Engineer: The target is a DRTGG domain-containing protein from Bacillota.

Target sequence: MTVKEIVSLLHADILHTGAYLDTEINAAFGSDMMSDTLAYADSHTLLLTGLCTLQVLRTVEMLDIPVIVFVRGKIPSEDMLELAAETDTCILQTKMTMFNACGILYQAGLRGGEHHG

Starting nanobody sequence: EVQLVESGGGVVQPGGSLRLSCAASGFTFNNYIMFWYRQAAGIERELIASILPRGVATYVDSVKGRFTISRDNSENTMYLQMNSLRAEDTGLYYCAAYPLDGEDLDDSDTYSYWGQGTLVTVSS

Structure prediction before any mutation:
């Protein structure tokens, strides 16, 4: 499914368009722990998180994650958005909780990431 | 009383130019990300450009090199300079405002603001 479809499903706001707005997304992973994100997510994985810090942006850049969804209405700081403007990663925000957002995406056909060895 | 008022829309020939303005009041403009959206008939509203309080701008690919977003924080106004206009650019153009570093948004029913739109028609 495309990032545009995900925006519609989650009633999300787009905070940074990135290069991936029309990109197909194959998987999703929800976590507030970036060590788990490094183990389960990759360049085909949408990340859902309530952790709104610069560490998240560094992690997604390292993994080439195409989309971040900040849950529970979290808004990145201007410093985070300035850093994001240098990346291709799309930044979305939804008022939904992690569980509800993940549930909606799962029902729509996305599945969890696989552990990387 | 938050207001976002777009102006500058009109009818223009292909290849022409228009400059849109979005005048803001009722909130601390310097604390808000500003956006331009457009909506063609029968299509969902699409984001076309954004600008951070400190002036960092981003654009979707379809308008890069043709459109320039800017803001004047002393005048509480955002602009969209549209050059090399095409028939596909026809639509209703909205400004929107989203807060930065504001209150927690997960319980707010009004943490962003929208204008009423200004119509741009590109026809030969």
């Amino acid at each position: 499914m495309t990032v545009k479809e995900i925006v519609s499903l989650l009633h999300a706001d787009i905070l940074h368009t990135g290069a991936y707005l029309d990109t197909e997304i194959n998987a999703a992973f929800g976590s507030d722990m970036m060590s788990d994100t490094l183990a389960y997510a990759d360049s085909h994985t949408l990340l859902l998180t309530g952790l709104c810090t610069l560490q998240v942006l560094r992690t997604v850049e390292m993994l080439d994650i195409p989309v971040i969804v900040f849950v529970r209405g979290k808004i990145p700081s201007e410093d985070m958005l300035e850093l994001a403007a240098e990346t291709d990663t799309c930044i979305l925000q939804t008022k939904m909780t992690m569980f509800n957002a993940c549930g909606i995406l799962y029902q729509a056909g996305l599945r969890g990431g696989e552990h990387h060895g | 009383e938050v207001q976002l008022v777009e102006s500058g829309g009109g009818v223009v020939q292909p290849g022409g130019s228009l400059r849109l303005s979005c005048a803001a009041s009722g909130f601390t403009f310097n604390n808000y990300i500003m956006f331009w959206y457009r909506q063609a008939a029968g299509i969902e509203r699409e984001l076309i450009a954004s600008i951070l309080p400190r002036g960092v701008a981003t654009y979707v690919d379809s308008v890069k090199g043709r459109f320039t977003i800017s803001r004047d924080n002393s005048e509480n106004t955002m602009y969209l300079q549209m050059n090399s206009l095409r028939a596909e650019d026809t639509g209703l153009y909205y400004c929107a405002a989203y807060p930065l570093d504001g209150e927690d948004l997960d319980d707010s029913d009004t943490y962003s603001y929208w204008g009423q739109g200004t119509l741009v028609t590109v026809s030969s």

All structures, and all verdicts on whether a mutation strengthens, weakens or maintains binding, are computed rather than measured.

What happens in the first step, with L52F in the binder's CDR2 and Y59N further along that loop?

Analyst: Predicted affinity decreases sharply. Binder Leu52 rests against Glu78, Leu81 and Glu82 on a target helix, while binder Tyr59 has no consistent contact. The variant cannot be placed reliably on the target. A rigid phenyl ring may fit poorly where leucine sits, but the pair leaves either mutation open to blame.

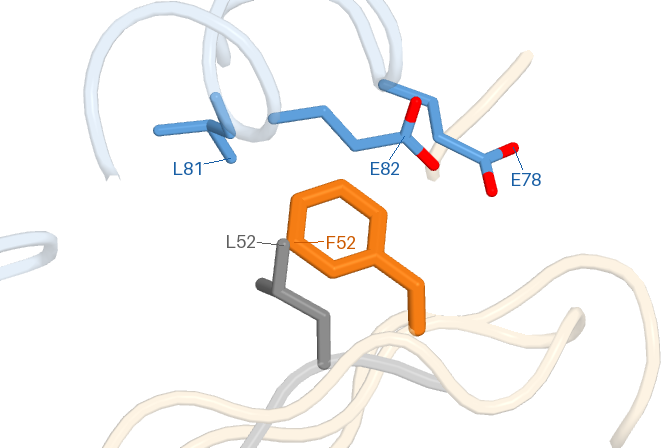
Binder mutation L52F beside target Glu78, Leu81 and Glu82, with the old side chain gray, the new one orange and target residues blue. Throughout, dashed lines are the polar contacts of just the one model drawn; the text goes by what most predictions agree on, which may be fewer bonds.

Engineer: From the starting design again, what about R54K in CDR2 with P99N in CDR3?

Analyst: That is a large predicted loss. Binder Arg54 forms salt bridges with target Glu78, Asp79 and Glu82, plus a backbone hydrogen bond with Glu78. Binder Pro99 only grazes target Ile75. No dependable pose emerges for the variant. Lysine keeps the charge but may not span the acidic cluster as arginine's broad guanidinium group does, and losing proline could loosen CDR3.

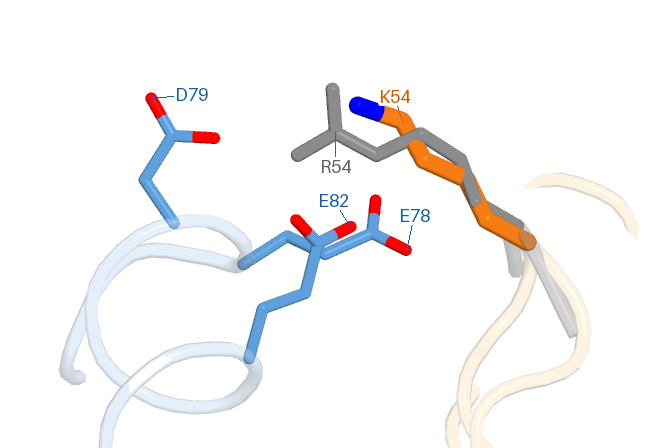
Binder mutation R54K with target Glu78, Asp79 and Glu82.

Engineer: How do P53Y in CDR2 and L100V in CDR3 fare?

Analyst: They are expected to hurt badly. Binder Pro53 and Leu100 both lie against target Glu78, and the leucine also meets target Leu81. The variant's placement is uncertain, so I can only infer that tyrosine crowds the helix, valine falls short of it, or both.

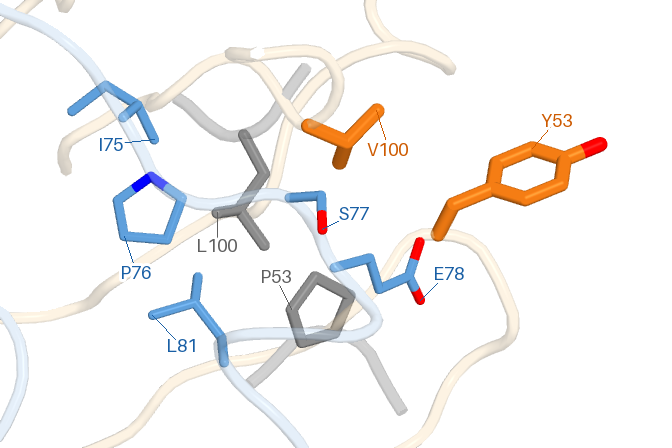
Binder mutations P53Y and L100V near target Ile75, Pro76, Ser77, Glu78 and Leu81.

Engineer: And P53R alone?

Analyst: Predicted affinity drops steeply, and no convincing complex forms. A positive charge beside target Glu78 sounds attractive, but proline's compact ring and constrained backbone probably matter more to CDR2. That would also fit the result with tyrosine.

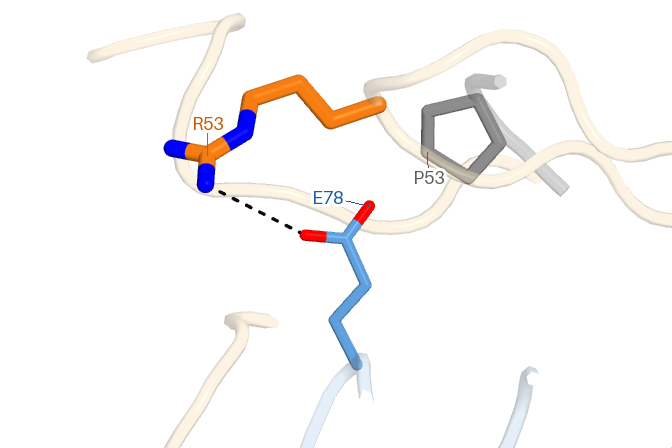
Binder mutation P53R next to target Glu78.

Engineer: What does I33V do in CDR1?

Analyst: It brings a large predicted loss. Binder Ile33 makes a hydrophobic contact with target Leu81, and valine is just one carbon smaller. That extra reach may be needed, although there is no trustworthy variant pose to show a gap.

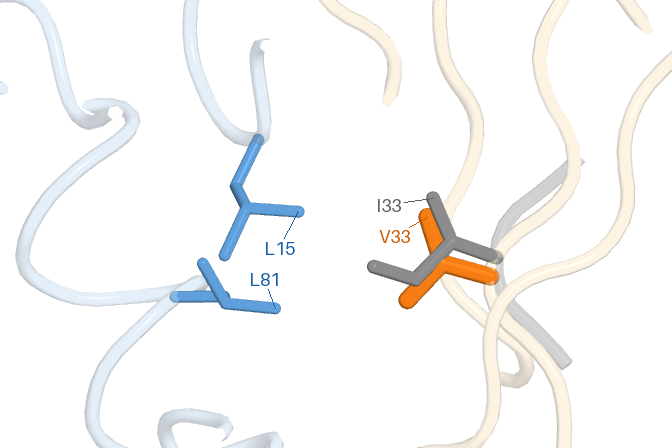
Binder mutation I33V with target Leu15 and Leu81.

Engineer: What about L52Y on its own?

Analyst: It is expected to hurt greatly. The binder's leucine fits against target Glu78, Leu81 and Glu82, whereas the tyrosine variant finds no reliable position. Together with the phenylalanine result, this suggests that the spot favors an aliphatic side chain over an aromatic ring.

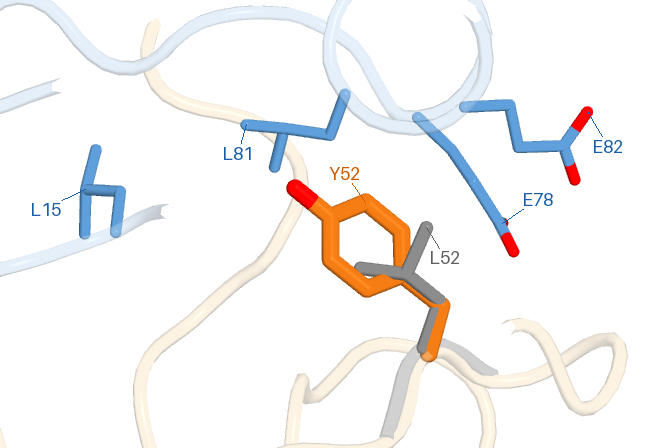
Binder mutation L52Y, overlaid on the earlier design's pose, with target Leu15, Glu78, Leu81 and Glu82.

Engineer: Suppose I33D is combined with R54K.

Analyst: Predicted affinity decreases heavily, so the start remains the best design so far. Aspartate would put a charge against target Leu81, and lysine would have to replace arginine's salt bridges to the acidic cluster. Either could be costly, and the variant's pose is too uncertain to tell them apart.

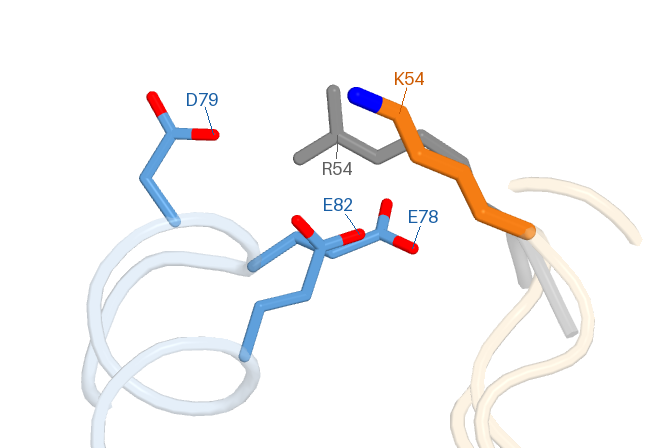
Binder mutation R54K, overlaid on the earlier design's pose, with target Glu78, Asp79 and Glu82.

Engineer: What comes of Y98H and D104N, both in CDR3?

Analyst: A predicted gain, and both are carried forward. Binder Tyr98 leans on target Asp13. Histidine keeps that contact, reaches target Leu15, and hydrogen bonds to target Asp13 and Gln93. Its ring can donate and accept hydrogen bonds, which plausibly suits these polar strand residues. Binder position 104 has no lasting contact before or after, but D104N removes a negative charge near an acidic target, so neither mutation gets sole credit.

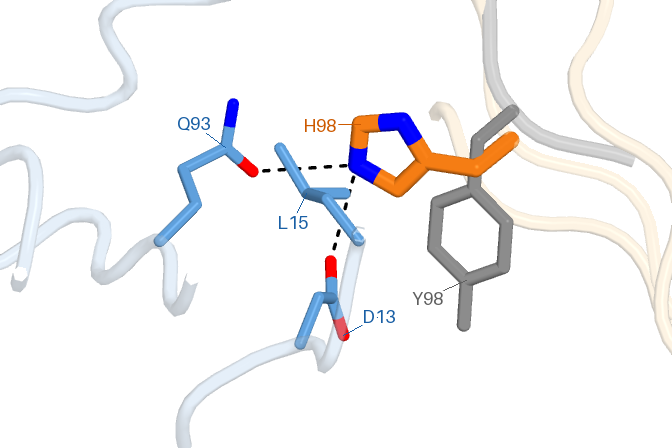
Binder mutation Y98H with target Asp13, Leu15 and Gln93.

Engineer: On that background, what is the effect of S112T in CDR3?

Analyst: Predicted affinity increases, making this the best design so far. Binder Ser112 only brushes target Asp13, whereas threonine hydrogen bonds to it. The added methyl group may help hold the hydroxyl in a useful orientation. Elsewhere, binder Val60 comes into contact with target Thr17.

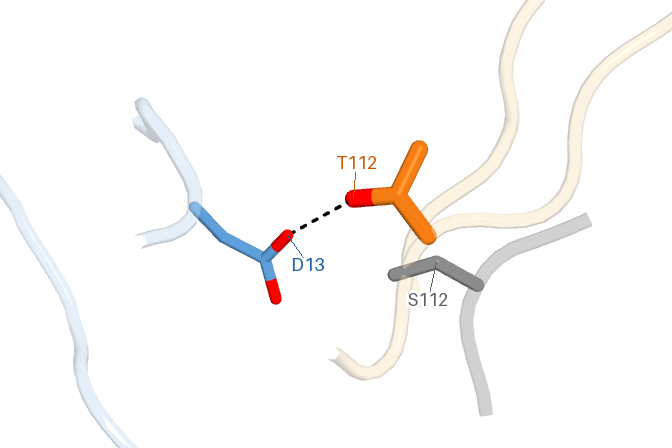
Binder mutation S112T beside target Asp13.

Engineer: And Y111F, next door?

Analyst: Predicted affinity is essentially unchanged, and tyrosine stays. Binder Tyr111 lies against target Gly73, Ile75, Gln93 and Lys95 and hydrogen bonds to the Gly73 backbone. Phenylalanine gives up that bond and the Ile75 contact, but keeps the other packing and a backbone hydrogen bond with target Asp13. The ring seems to matter more than its hydroxyl.

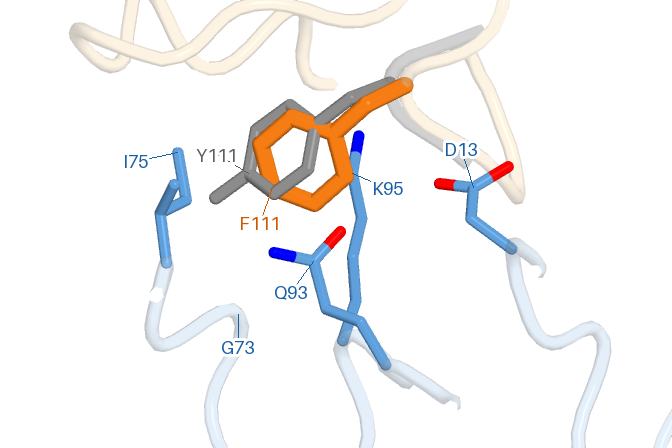
Binder mutation Y111F among target Asp13, Gly73, Ile75, Gln93 and Lys95.

Engineer: How about Y111H together with V56Y in CDR2?

Analyst: The pair is expected to hurt and is set aside. Binder Tyr56 keeps valine's contact with target Glu82 and adds target Ala85, but binder His111 retains only a faint touch on target Asp13 and Lys95. Binder Thr110 picks up target Ile75, while binder Leu47, Thr58 and Val60 lose target Ile14, Ala85 and Thr17, respectively. The smaller, more polar ring probably covers its patch poorly, though V56Y may contribute.

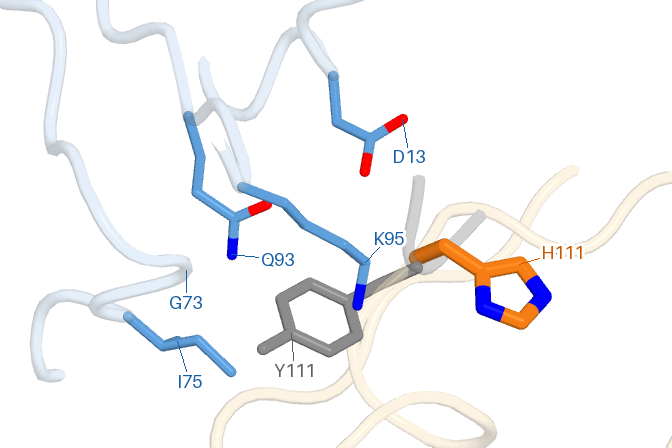
Binder mutation Y111H with target Asp13, Gly73, Ile75, Gln93 and Lys95.

Engineer: What happens with H98S and T112N?

Analyst: The predicted loss is large. Binder His98 and Thr112 both hydrogen bond to target Asp13, and the histidine also engages target Gln93, Leu15 and Ile75. Neither replacement holds a contact. Binder Tyr111 also slips off target Gly73 and Gln93, and binder Thr58 off target Ala85. Polarity alone appears insufficient here without suitable reach and shape.

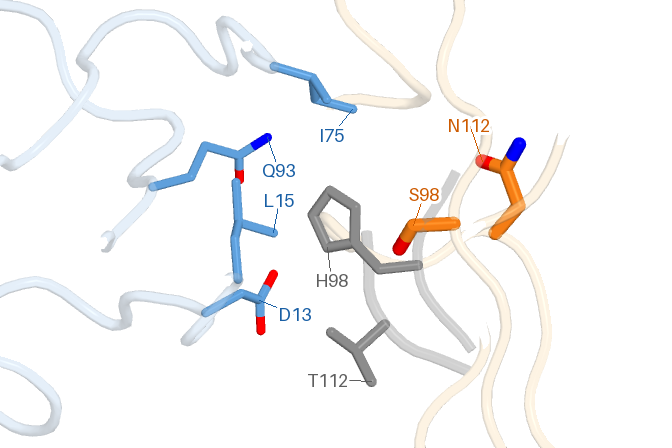
Binder mutations H98S and T112N with target Asp13, Leu15, Ile75 and Gln93.

Engineer: What about H98Y, restoring the tyrosine, with D106Q in CDR3?

Analyst: Together they are expected to help, and both enter the best design so far. Binder Asp106 hardly reaches target Lys95, whereas Gln106 forms a backbone hydrogen bond with it. Binder Tyr98 still meets target Asp13 and Leu15 and bonds to Gln93, but lacks histidine's Asp13 bond and Ile75 contact. Binder Thr112 adds a backbone bond with target Asp13 and binder Ile33 reaches target Leu15, while binder Val60 leaves target Thr17. CDR3 may settle more favorably, but this does not rank tyrosine against histidine, since each swap comes with another mutation.

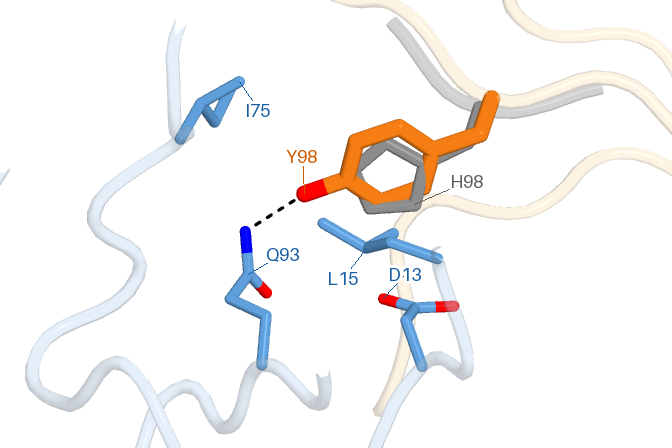
Binder mutation H98Y with target Asp13, Leu15, Ile75 and Gln93.

Engineer: From there, how do T58I in CDR2 and T112Y compare?

Analyst: Predicted affinity decreases sharply. Binder Ile58 touches target His16 and Ala85 just as threonine does. Binder Tyr112 rests on target Asp13 and bonds to the target's Ile14 backbone, but forfeits threonine's hydrogen bonds with Asp13. Although binder Tyr98 gains a bond to that aspartate, binder Ile33, Asp109 and Thr110 lose target Leu81, His11 and Asp13, respectively. The bulky ring at 112 is the likelier cause, though it is not tested alone.

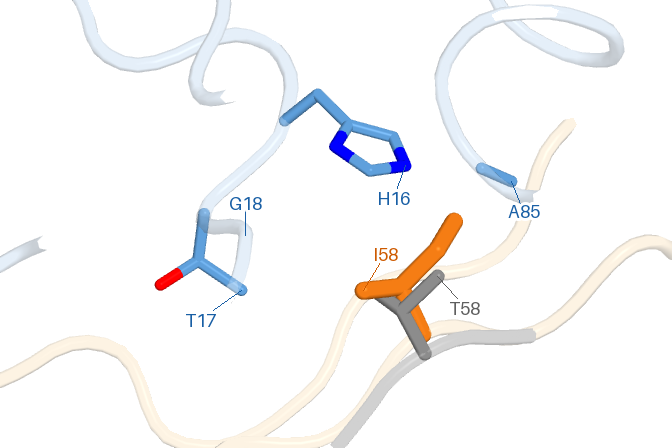
Binder mutation T58I near target His16, Thr17, Gly18 and Ala85.

Engineer: And L100V with N104Y?

Analyst: That is a large predicted loss. Binder Leu100 sits against target Glu78 and Leu81, which valine merely skims, along with target Ile75 and Pro76. Binder position 104 still has no regular partner. Binder Ile33 loses target Leu15, and the backbone bond with target Lys95 passes from binder Gln106 to Asp109, which leaves target His11. Both steps containing L100V fare badly, suggesting that leucine's length matters, though neither isolates it.

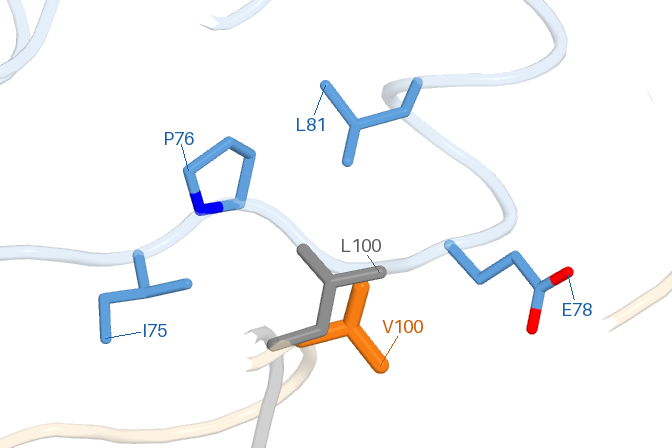
Binder mutation L100V with target Ile75, Pro76, Glu78 and Leu81.

Engineer: What do R54S in CDR2 and D109T in CDR3 do?

Analyst: They are expected to hurt severely, leaving no credible pose. Serine has neither the charge nor the length for arginine's salt bridges with target Glu78, Asp79 and Glu82. That is the likelier explanation and agrees with the lysine variants, but binder Asp109's contact with target His11 could also count.

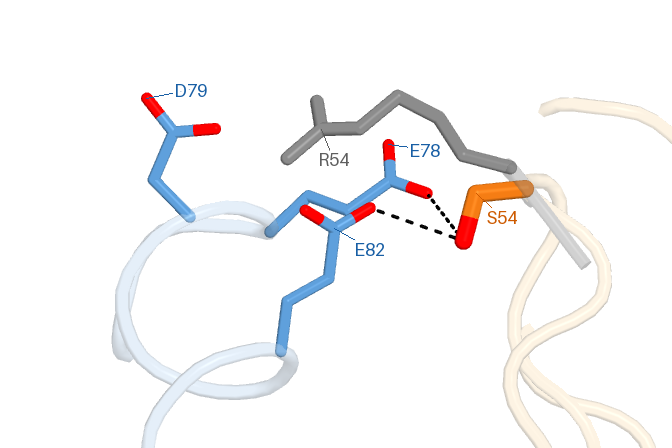
Binder mutation R54S with target Glu78, Asp79 and Glu82.

Engineer: How does the CDR3 pair P99Y and L105S fare?

Analyst: Predicted affinity falls a long way. Binder Pro99 and Leu105 each only graze target Ile75. Tyrosine does likewise and serine has no stable contact, so direct contacts explain little. The loop's shape may change, since binder Gln106 loses its bond with target Lys95, and binder Asp109 and Ile33 lose target His11 and Leu81, respectively.

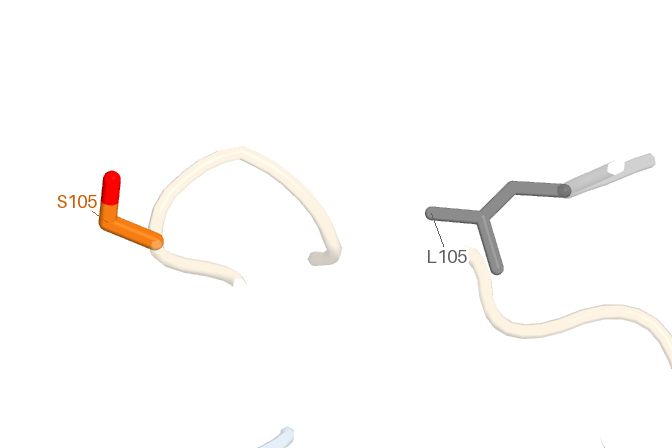
Binder mutation L105S, with the old binder overlaid on the new pose and no target residue near enough to draw.

Engineer: What about T58L in CDR2 with T110H in CDR3?

Analyst: Predicted affinity holds about level, so neither is kept. Binder Leu58 preserves the contacts with target His16 and Ala85. Binder His110 keeps threonine's contact with target Asp13, adds one with target His11, and hydrogen bonds to the target backbone at His11 and Ala12. Those bonds may only repay the cost of displacing water.

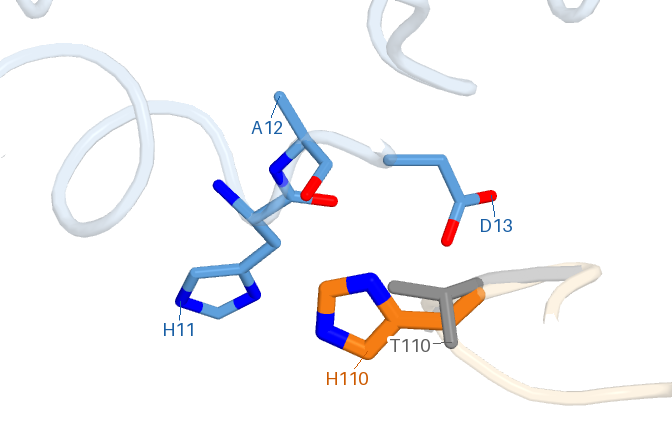
Binder mutation T110H with target His11, Ala12 and Asp13.

Engineer: Which design is best overall?

Analyst: The one carrying D104N, D106Q and S112T, with position 98 back at tyrosine. It shows a large predicted gain over the start, and its interface is modelled with confidence.

Its sequence: EVQLVESGGGVVQPGGSLRLSCAASGFTFNNYIMFWYRQAAGIERELIASILPRGVATYVDSVKGRFTISRDNSENTMYLQMNSLRAEDTGLYYCAAYPLDGENLQDSDTYTYWGQGTLVTVSS

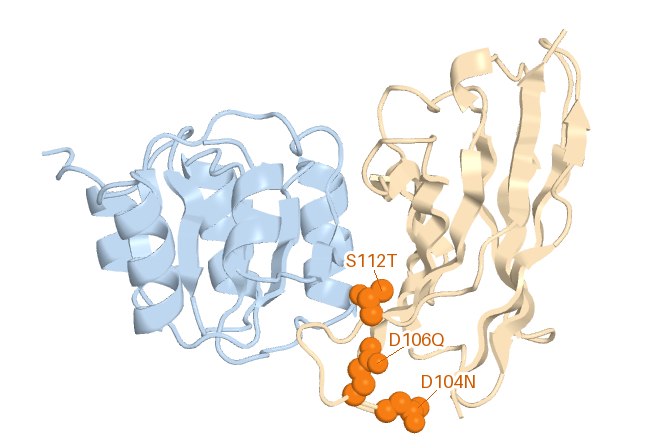
The whole final complex, with the target pale blue, the binder pale orange and side chains that differ from the start as orange spheres.

Engineer: What does this target want from a binder?

Analyst: The predictions favor covering two neighboring surfaces. At the target's acidic helix, they favor binder Arg54 spanning Glu78, Asp79 and Glu82, with a compact Pro53 beside it. Around target Leu81, they favor the aliphatic side chains of binder Ile33, Leu52 and Leu100.

At the target's strands and adjoining loops, they favor binder Thr112 hydrogen bonding to target Asp13, a tyrosine or histidine at 98 reaching target Gln93, and a tyrosine or phenylalanine at 111 lying over target Gly73, Gln93 and Lys95. Neutral amides at binder positions 104 and 106 accompany predicted gains, though their separate effects are unknown, and positions 58 and 110 appear to allow some variation.

The predictions argue against shortening binder residue 33, an aromatic ring at 52 and a bulky replacement for Pro53. With less certainty, because the mutations come in pairs, they also disfavor replacing Arg54 or Thr112, shrinking 100, serine at 98, histidine at 111, and disturbing Pro99 and Leu105, which may shape CDR3 while scarcely meeting the target.